Substitutions in a minibinder against a Toprim domain protein

The starting design was a 73-residue helical minibinder, modelled with its third and fourth helices lying against a Toprim domain-containing protein from Nitrososphaerota. All structures and binding effects described here were computed, and none was measured.

Starting binder: SDEEKRKEIIKLYAKLLKLFGPENEKQLKKIKEYVKKLKDLDEQIEVLKAIEENADIDGIDLYLAIVKAMANR

Target, possibly a single domain of the protein: MKEIVRYLNESCDEGAVILVEGVSDRKALLERGVKGKIITLHEFLRNFKTDIKGLKLITLLDLDREGENILRRIEEKYSTLLRLDNSARMRLRMTQRYKRGLRTIHQIFMPP

Predicted structure:
Amino acid sequence: MKEIVRYLNESCDEGAVILVEGVSDRKALLERGVKGKIITLHEFLRNFKTDIKGLKLITLLDLDREGENILRRIEEKYSTLLRLDNSARMRLRMTQRYKRGLRTIHQIFMPP
Amino acid sequence: SDEEKRKEIIKLYAKLLKLFGPENEKQLKKIKEYVKKLKDLDEQIEVLKAIEENADIDGIDLYLAIVKAMANR
């Protein structure tokens, strides 16, 4: 977990933005020590049209069927416009909380 | 007032129907069903405005996936 938080912070220091599904996910990331810019799906929908060309977007959507569907749709529409990075999301599958059956970003990142 | 907000929502759906056309009516109906599950009318208006302002006919399935996720929170 500490390595994932470090990667997120280093990426955001270089201009990346983190995408989560909702405000509870953002709160959990902030409480876990993530300090970069974190936007929700609602904010992504609102702010999408301008000044995002070439943006590195770190996709931290929930690790369930619904989150996978959203990720697929984002990839279909934006893979040539954005630098999509799902590597942190993939690494969450190796965490103890994921192995225990937790699937939402809020649950996986909630402080101990 | 709630009546003014409901009238605005009706106008937004009419705009979305024009933007997406009859071939996307099924997806728009599903969007409407999920948006109605949001907790207050202000949130419904903000979501519908965001879709209308960012409307790309090729993006309707993404908008459906997003509103579905928002409704299921």

From helix 3, binder V47 rested against target H42, and A50 against target L45 and R46. Binder N54 hydrogen-bonded to the backbone of target L45, while D56 paired with target K77. From helix 4, binder I66, Y63 and M70 met target L41, L45 and H42, respectively. Binder D61 and L62 lay against target R73, A69 and N72 hydrogen-bonded to target E66, and the binder's terminal R73 reached target G22.

Each candidate carried substitutions in the parent sequence, meaning the best binder so far, and was compared with it.

1. N54F with A65G was predicted to be harmful, and the starting design remained the parent. The candidate had no reliable placement on the target. Phenylalanine cannot reproduce an asparagine side chain's hydrogen bond to the backbone of target L45. Binder A65 had only grazed target N69 and I70, but glycine may have loosened helix 4.

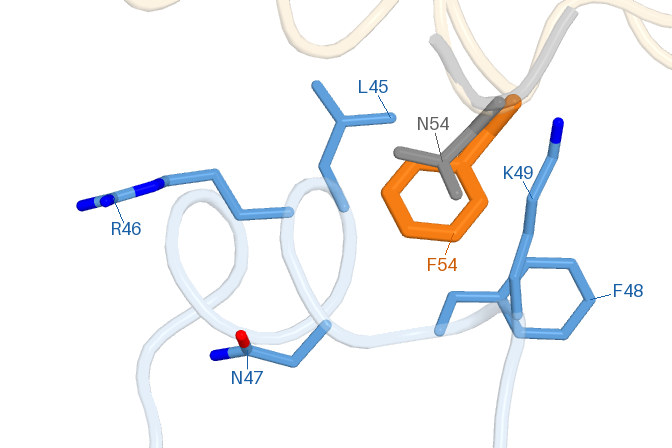
N54F overlaid on the parent's pose near target L45, F48 and K49, with the old side chain gray, the new one orange and target residues blue. Each close-up shows one of several predicted models, with close polar atoms joined by dashes; the text follows the consensus of the predictions, so the two can differ.

2. G59M and L62D weakened the modelled interaction, leaving its geometry uncertain, and were dropped. Binder L62 had leaned on target R73. Aspartate might seem a natural partner for arginine, but it offers little nonpolar surface to the arginine's stem. Binder G59, just touching target K77, sat in a loop that may have needed glycine's flexibility.

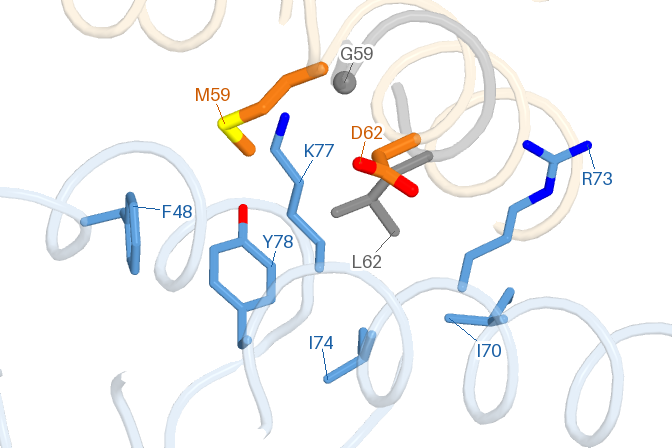
L62D and G59M beside target R73, I74, K77 and Y78.

3. E53Q with L62I was also predicted to be harmful, with no convincing docking. Binder E53 had only brushed target K49. Isoleucine kept position 62 hydrophobic, but it branches closer to the backbone than leucine and may have fitted target R73 less well. Neither substitution was kept.

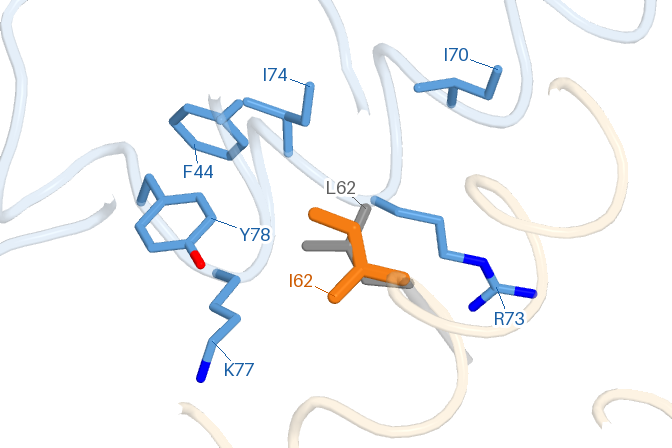
L62I near target I70, R73, I74 and K77.

4. With E53P and A65L, the modelled interaction got weaker and the parent stood. No dependable pose emerged. Both binder positions had been marginal, 53 near target K49 and 65 near target N69 and I70, so lost contacts explained little. Proline could have disrupted helix 3, and leucine could have crowded a gap suited to alanine.

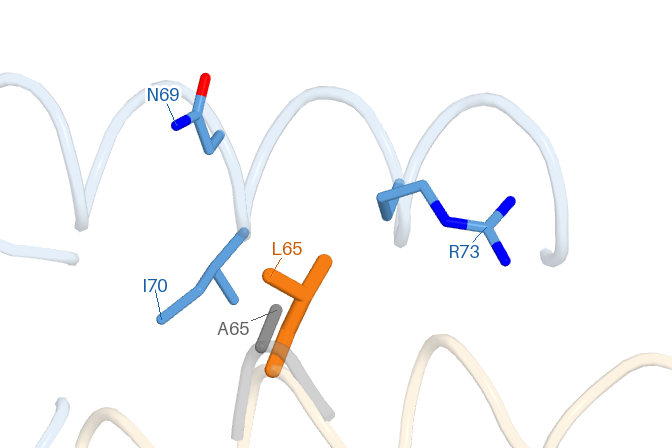
A65L facing target N69, I70 and R73.

5. E46D and A69R were predicted to be helpful, and both entered the parent sequence. Binder A69 had contacted only target E66. Arginine reached target E21, E66 and I70 and formed salt bridges with target E21 and D64, bringing positive charge to an acidic patch. Binder E46 had hardly engaged target H42 and R46, whereas the shorter aspartate hydrogen-bonded to the histidine and paired with the arginine. Binder K68 also settled against target E66. Either substitution could have supplied the gain.

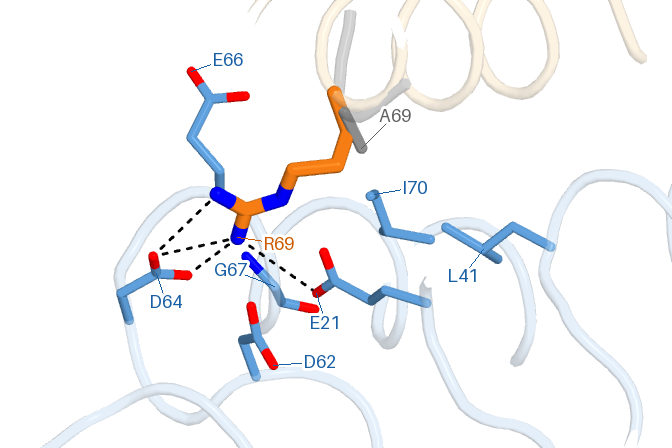
A69R among target E21, D64, E66 and I70.

6. The modelled interaction got stronger with I51V and D58M, which were carried forward. Binder I51 had touched target L45, while valine made no lasting contact. Position 58 went the other way, from an unengaged aspartate to a methionine against L45, plausibly a better neighbour for that nonpolar surface. Binder I57 gained target Y78, V47 shifted from target H42 to L45, and E43 met H42. The improvement came despite losing binder D46's hydrogen bond to target H42 and D56's salt bridge to target K77.

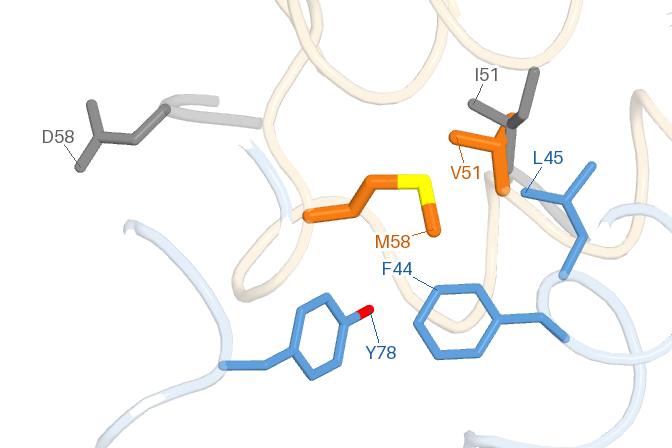
D58M and I51V near target F44, L45 and Y78, with the old binder overlaid on the new pose.

7. I66V with M70E was predicted to be very harmful, and the pair was discarded. The candidate could not be positioned with confidence. Binder I66 had nestled against target L41, F44 and L45, and M70 against target H42. Valine probably underfilled the hydrophobic patch, while glutamate put a charge where a nonpolar side chain had served.

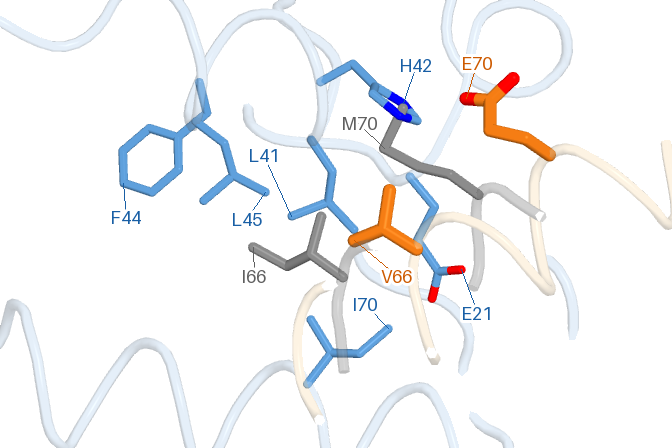
I66V and M70E near target L41, H42, F44 and L45.

8. Combining D46A, N54D and L62W made the modelled interaction much weaker, with no settled arrangement, so the parent was retained. Binder L62 had by now been lying among target R73, I74, K77 and Y78, where tryptophan may have been too bulky. Aspartate at 54 lacked the amide donor for the backbone of target L45. Binder D46 had been only loosely near target H42 and R46.

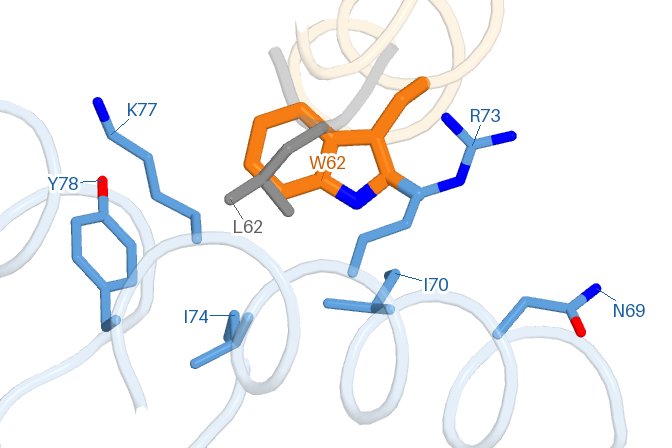
L62W among target R73, I74, K77 and Y78.

9. D46Q and M58F were predicted to do considerable harm and went no further. The binding mode became uncertain. Glutamine removed a negative charge near target R46, although that contact had been faint. Phenylalanine kept binder position 58 nonpolar, but its rigid ring may not have adapted to target L45 as methionine had.

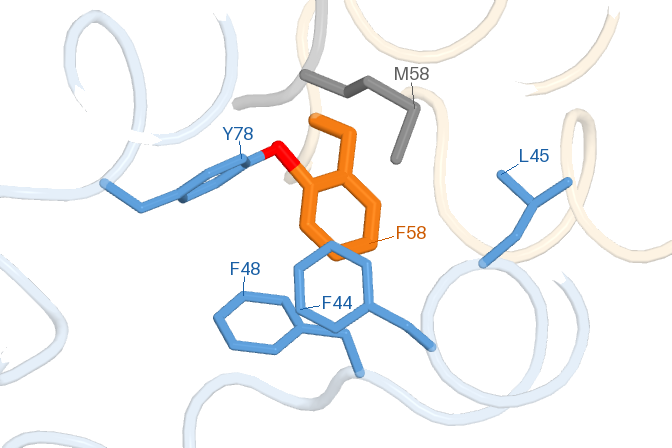
M58F near target F44, L45, F48 and Y78.

10. A50L together with N54E sharply weakened the modelled interaction, and the parent was unchanged. There was no trustworthy complex to inspect. Binder A50 had sat against target L45 and R46, perhaps too closely to admit leucine. Binder N54 had touched target K49, which might have welcomed glutamate, but glutamate could not donate the hydrogen bond to the backbone of target L45.

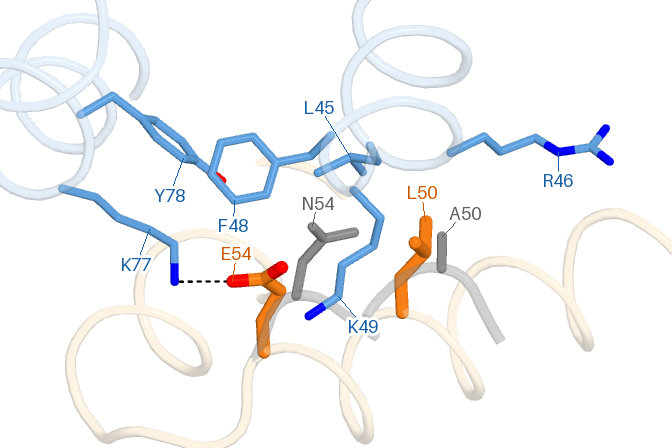
N54E and A50L beside target L45, R46, F48 and K49.

11. For E53L with L62I, the prediction was very harmful, and neither was adopted. The binder found no clear seat. Leucine at 53 removed a salt bridge that this parent made with target K49, and isoleucine altered the shape presented to target R73, I74, K77 and Y78. L62I had now fared poorly with different partners, though both of those changed E53, so its own share remained unclear.

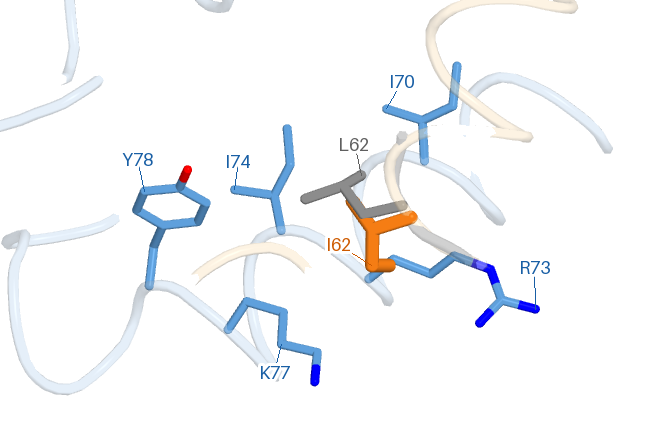
L62I overlaid on the parent's pose near target R73, I74, K77 and Y78.

12. A50S and R69S left the modelled interaction far weaker and were rejected. Serine at 50 preserved alanine's contacts with target L45 and R46. Serine at 69 made only a backbone hydrogen bond to target E66, giving up arginine's salt bridges to target E21, D62 and D64 and its packing against target E21, L41, E66 and I70. Binder Y63 replaced V47 against target L45. Losing the arginine was the likelier cause, although it was not tested alone.

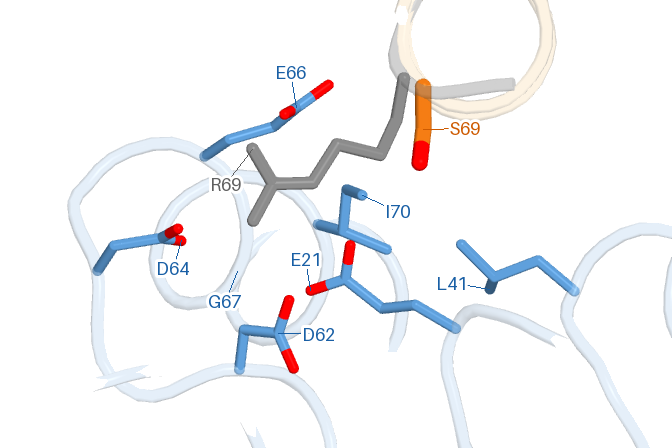
R69S near target E21, D62, D64 and E66.

13. E43D, D61L and I66Y were together predicted to be strongly harmful, and the parent stayed. The candidate's placement was unreliable. Tyrosine may have overfilled the space binder I66 had occupied against target L41, F44 and L45. Aspartate shortened the binder side chain that had reached target H42, and leucine removed a negative charge loosely adjacent to target R73.

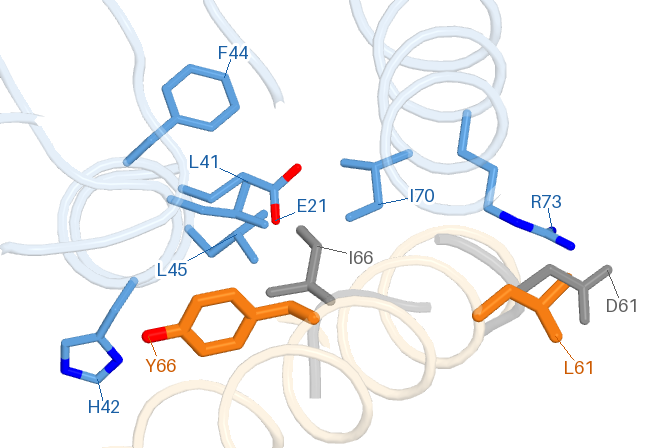
I66Y and D61L near target L41, F44, L45 and R73.

14. With A50G and M70I, the modelled interaction got stronger, giving a new parent sequence. Glycine barely reached target L45 and R46, which alanine had lain against, while isoleucine preserved methionine's contact with target H42. Binder Y63 gained contact with target L45. These changes did not clearly explain the gain, though removing the methyl group at 50 may have eased a tight fit, consistent with the poorer leucine and serine candidates.

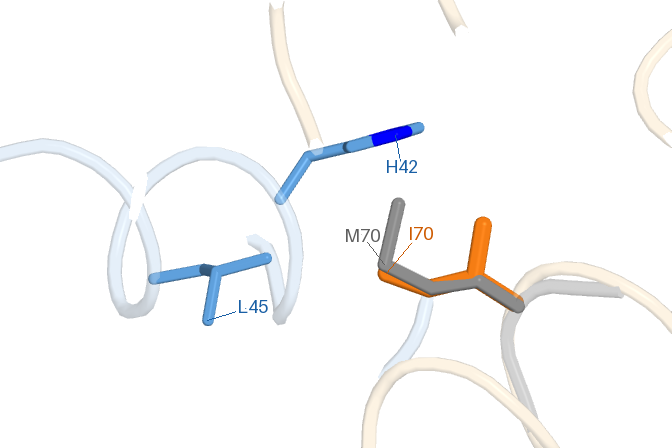
M70I beside target H42 and L45.

15. L19I, E53N and Y63S were predicted to be helpful, and all were kept. Binder position 19, in helix 1, had no persistent target contact before or after. Position 53 traded a glancing contact with target K49 for one with target R46, and serine at 63 gave up tyrosine's contact with target L45. The gains lay elsewhere: binder M58 met target Y78 and made a backbone hydrogen bond to target K77, and binder D61 closed against target R73, while L62 lost target Y78. The binder may have reseated slightly, but no single substitution could be credited.

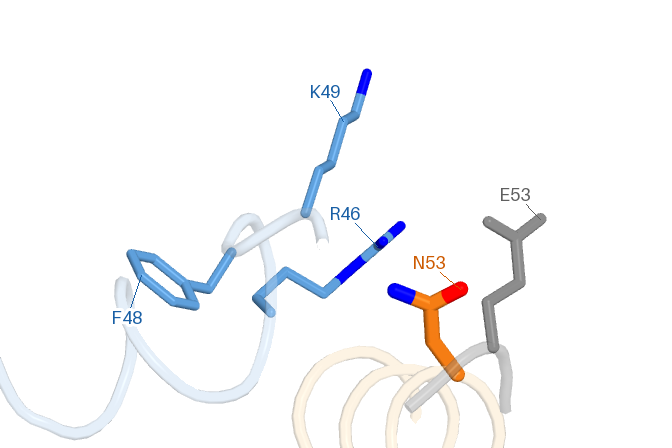
E53N near target R46, F48 and K49.

16. V47P with L62E made the modelled interaction far weaker, and both were set aside. No well-defined docking remained. Binder V47 had rested on target H42, and proline there risked distorting helix 3. Glutamate offered a charge to target R73 and K77, but probably could not replace leucine's nonpolar fit against them and target I74.

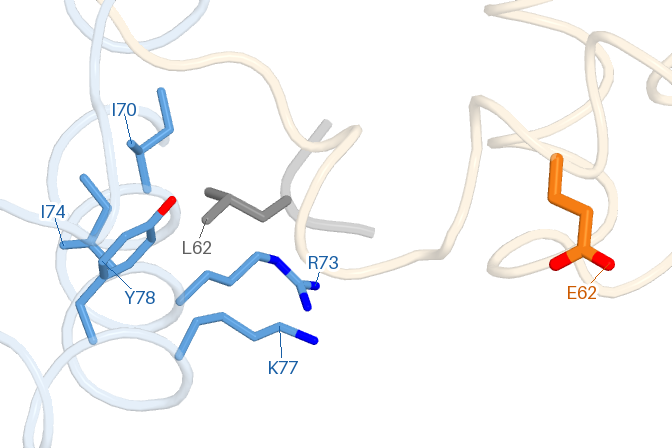
L62E overlaid on the parent's pose near target R73, I74 and K77.

17. L62S and R73Q were predicted to be very harmful and were not retained. The model gave no credible pose. Serine withdrew most of leucine's surface from target R73, I74 and K77. The binder's own R73 had formed salt bridges with target E21, D25 and D62, which neutral glutamine could not sustain. Either loss could have mattered.

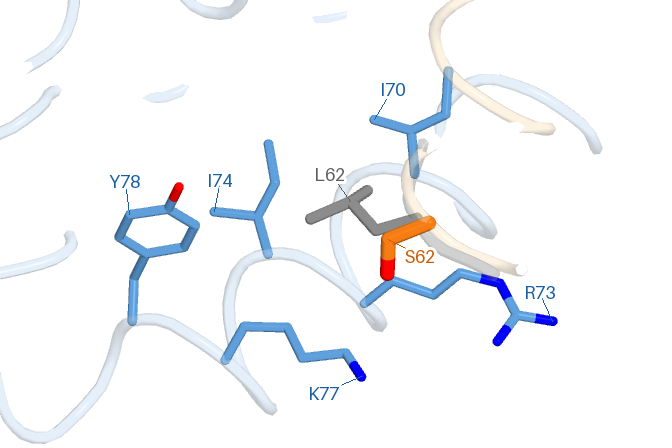
L62S overlaid on the parent's pose beside target R73, I74 and K77.

The best design overall was candidate 15, carrying L19I, E46D, A50G, I51V, E53N, D58M, Y63S, A69R and M70I. Its predicted interaction was far stronger than the starting design's, and its interface was modelled with confidence.

Final binder: SDEEKRKEIIKLYAKLLKIFGPENEKQLKKIKEYVKKLKDLDEQIDVLKGVENNADIMGIDLSLAIVKRIANR

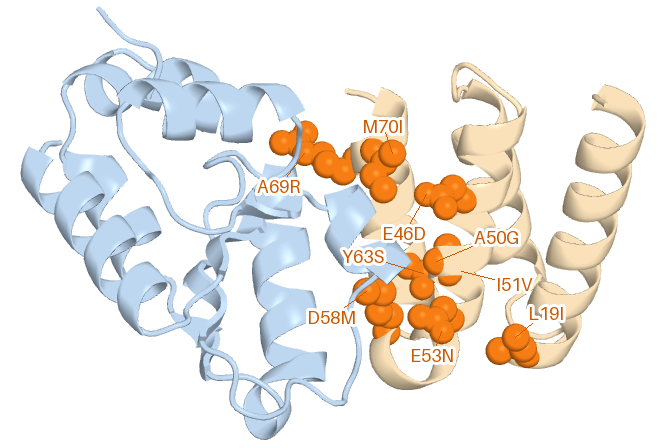
The final complex, with the target pale blue, the binder pale orange and side chains that differ from the start as orange spheres.

For this target, the predictions favored a closely fitted hydrophobic core flanked by complementary charges. Binder I66 covered target L41, F44 and L45, flexible M58 met target F44, L45 and Y78, and L62 lay against target R73, I74 and K77. Binder V47, V51, I57 and I70 extended that nonpolar surface. At the acidic patch, the predictions favored arginines at binder positions 69 and 73, which between them engaged target E21, D25, D62, D64 and E66, with binder K68 also pairing with E66. On the basic side, aspartates suited binder 46, opposite target R46, and binder 61, opposite target R73 and K77. Asparagine at binder 54 supplied the hydrogen bond to the backbone of target L45.

The predictions argued against replacing binder L62, N54, I66 or either arginine, against bulk at 50, an aromatic ring at 58 or an acid at 70, and against proline in helix 3. Since substitutions always came in groups, these preferences remained inferences, best supported where a position had been varied repeatedly, as with L62.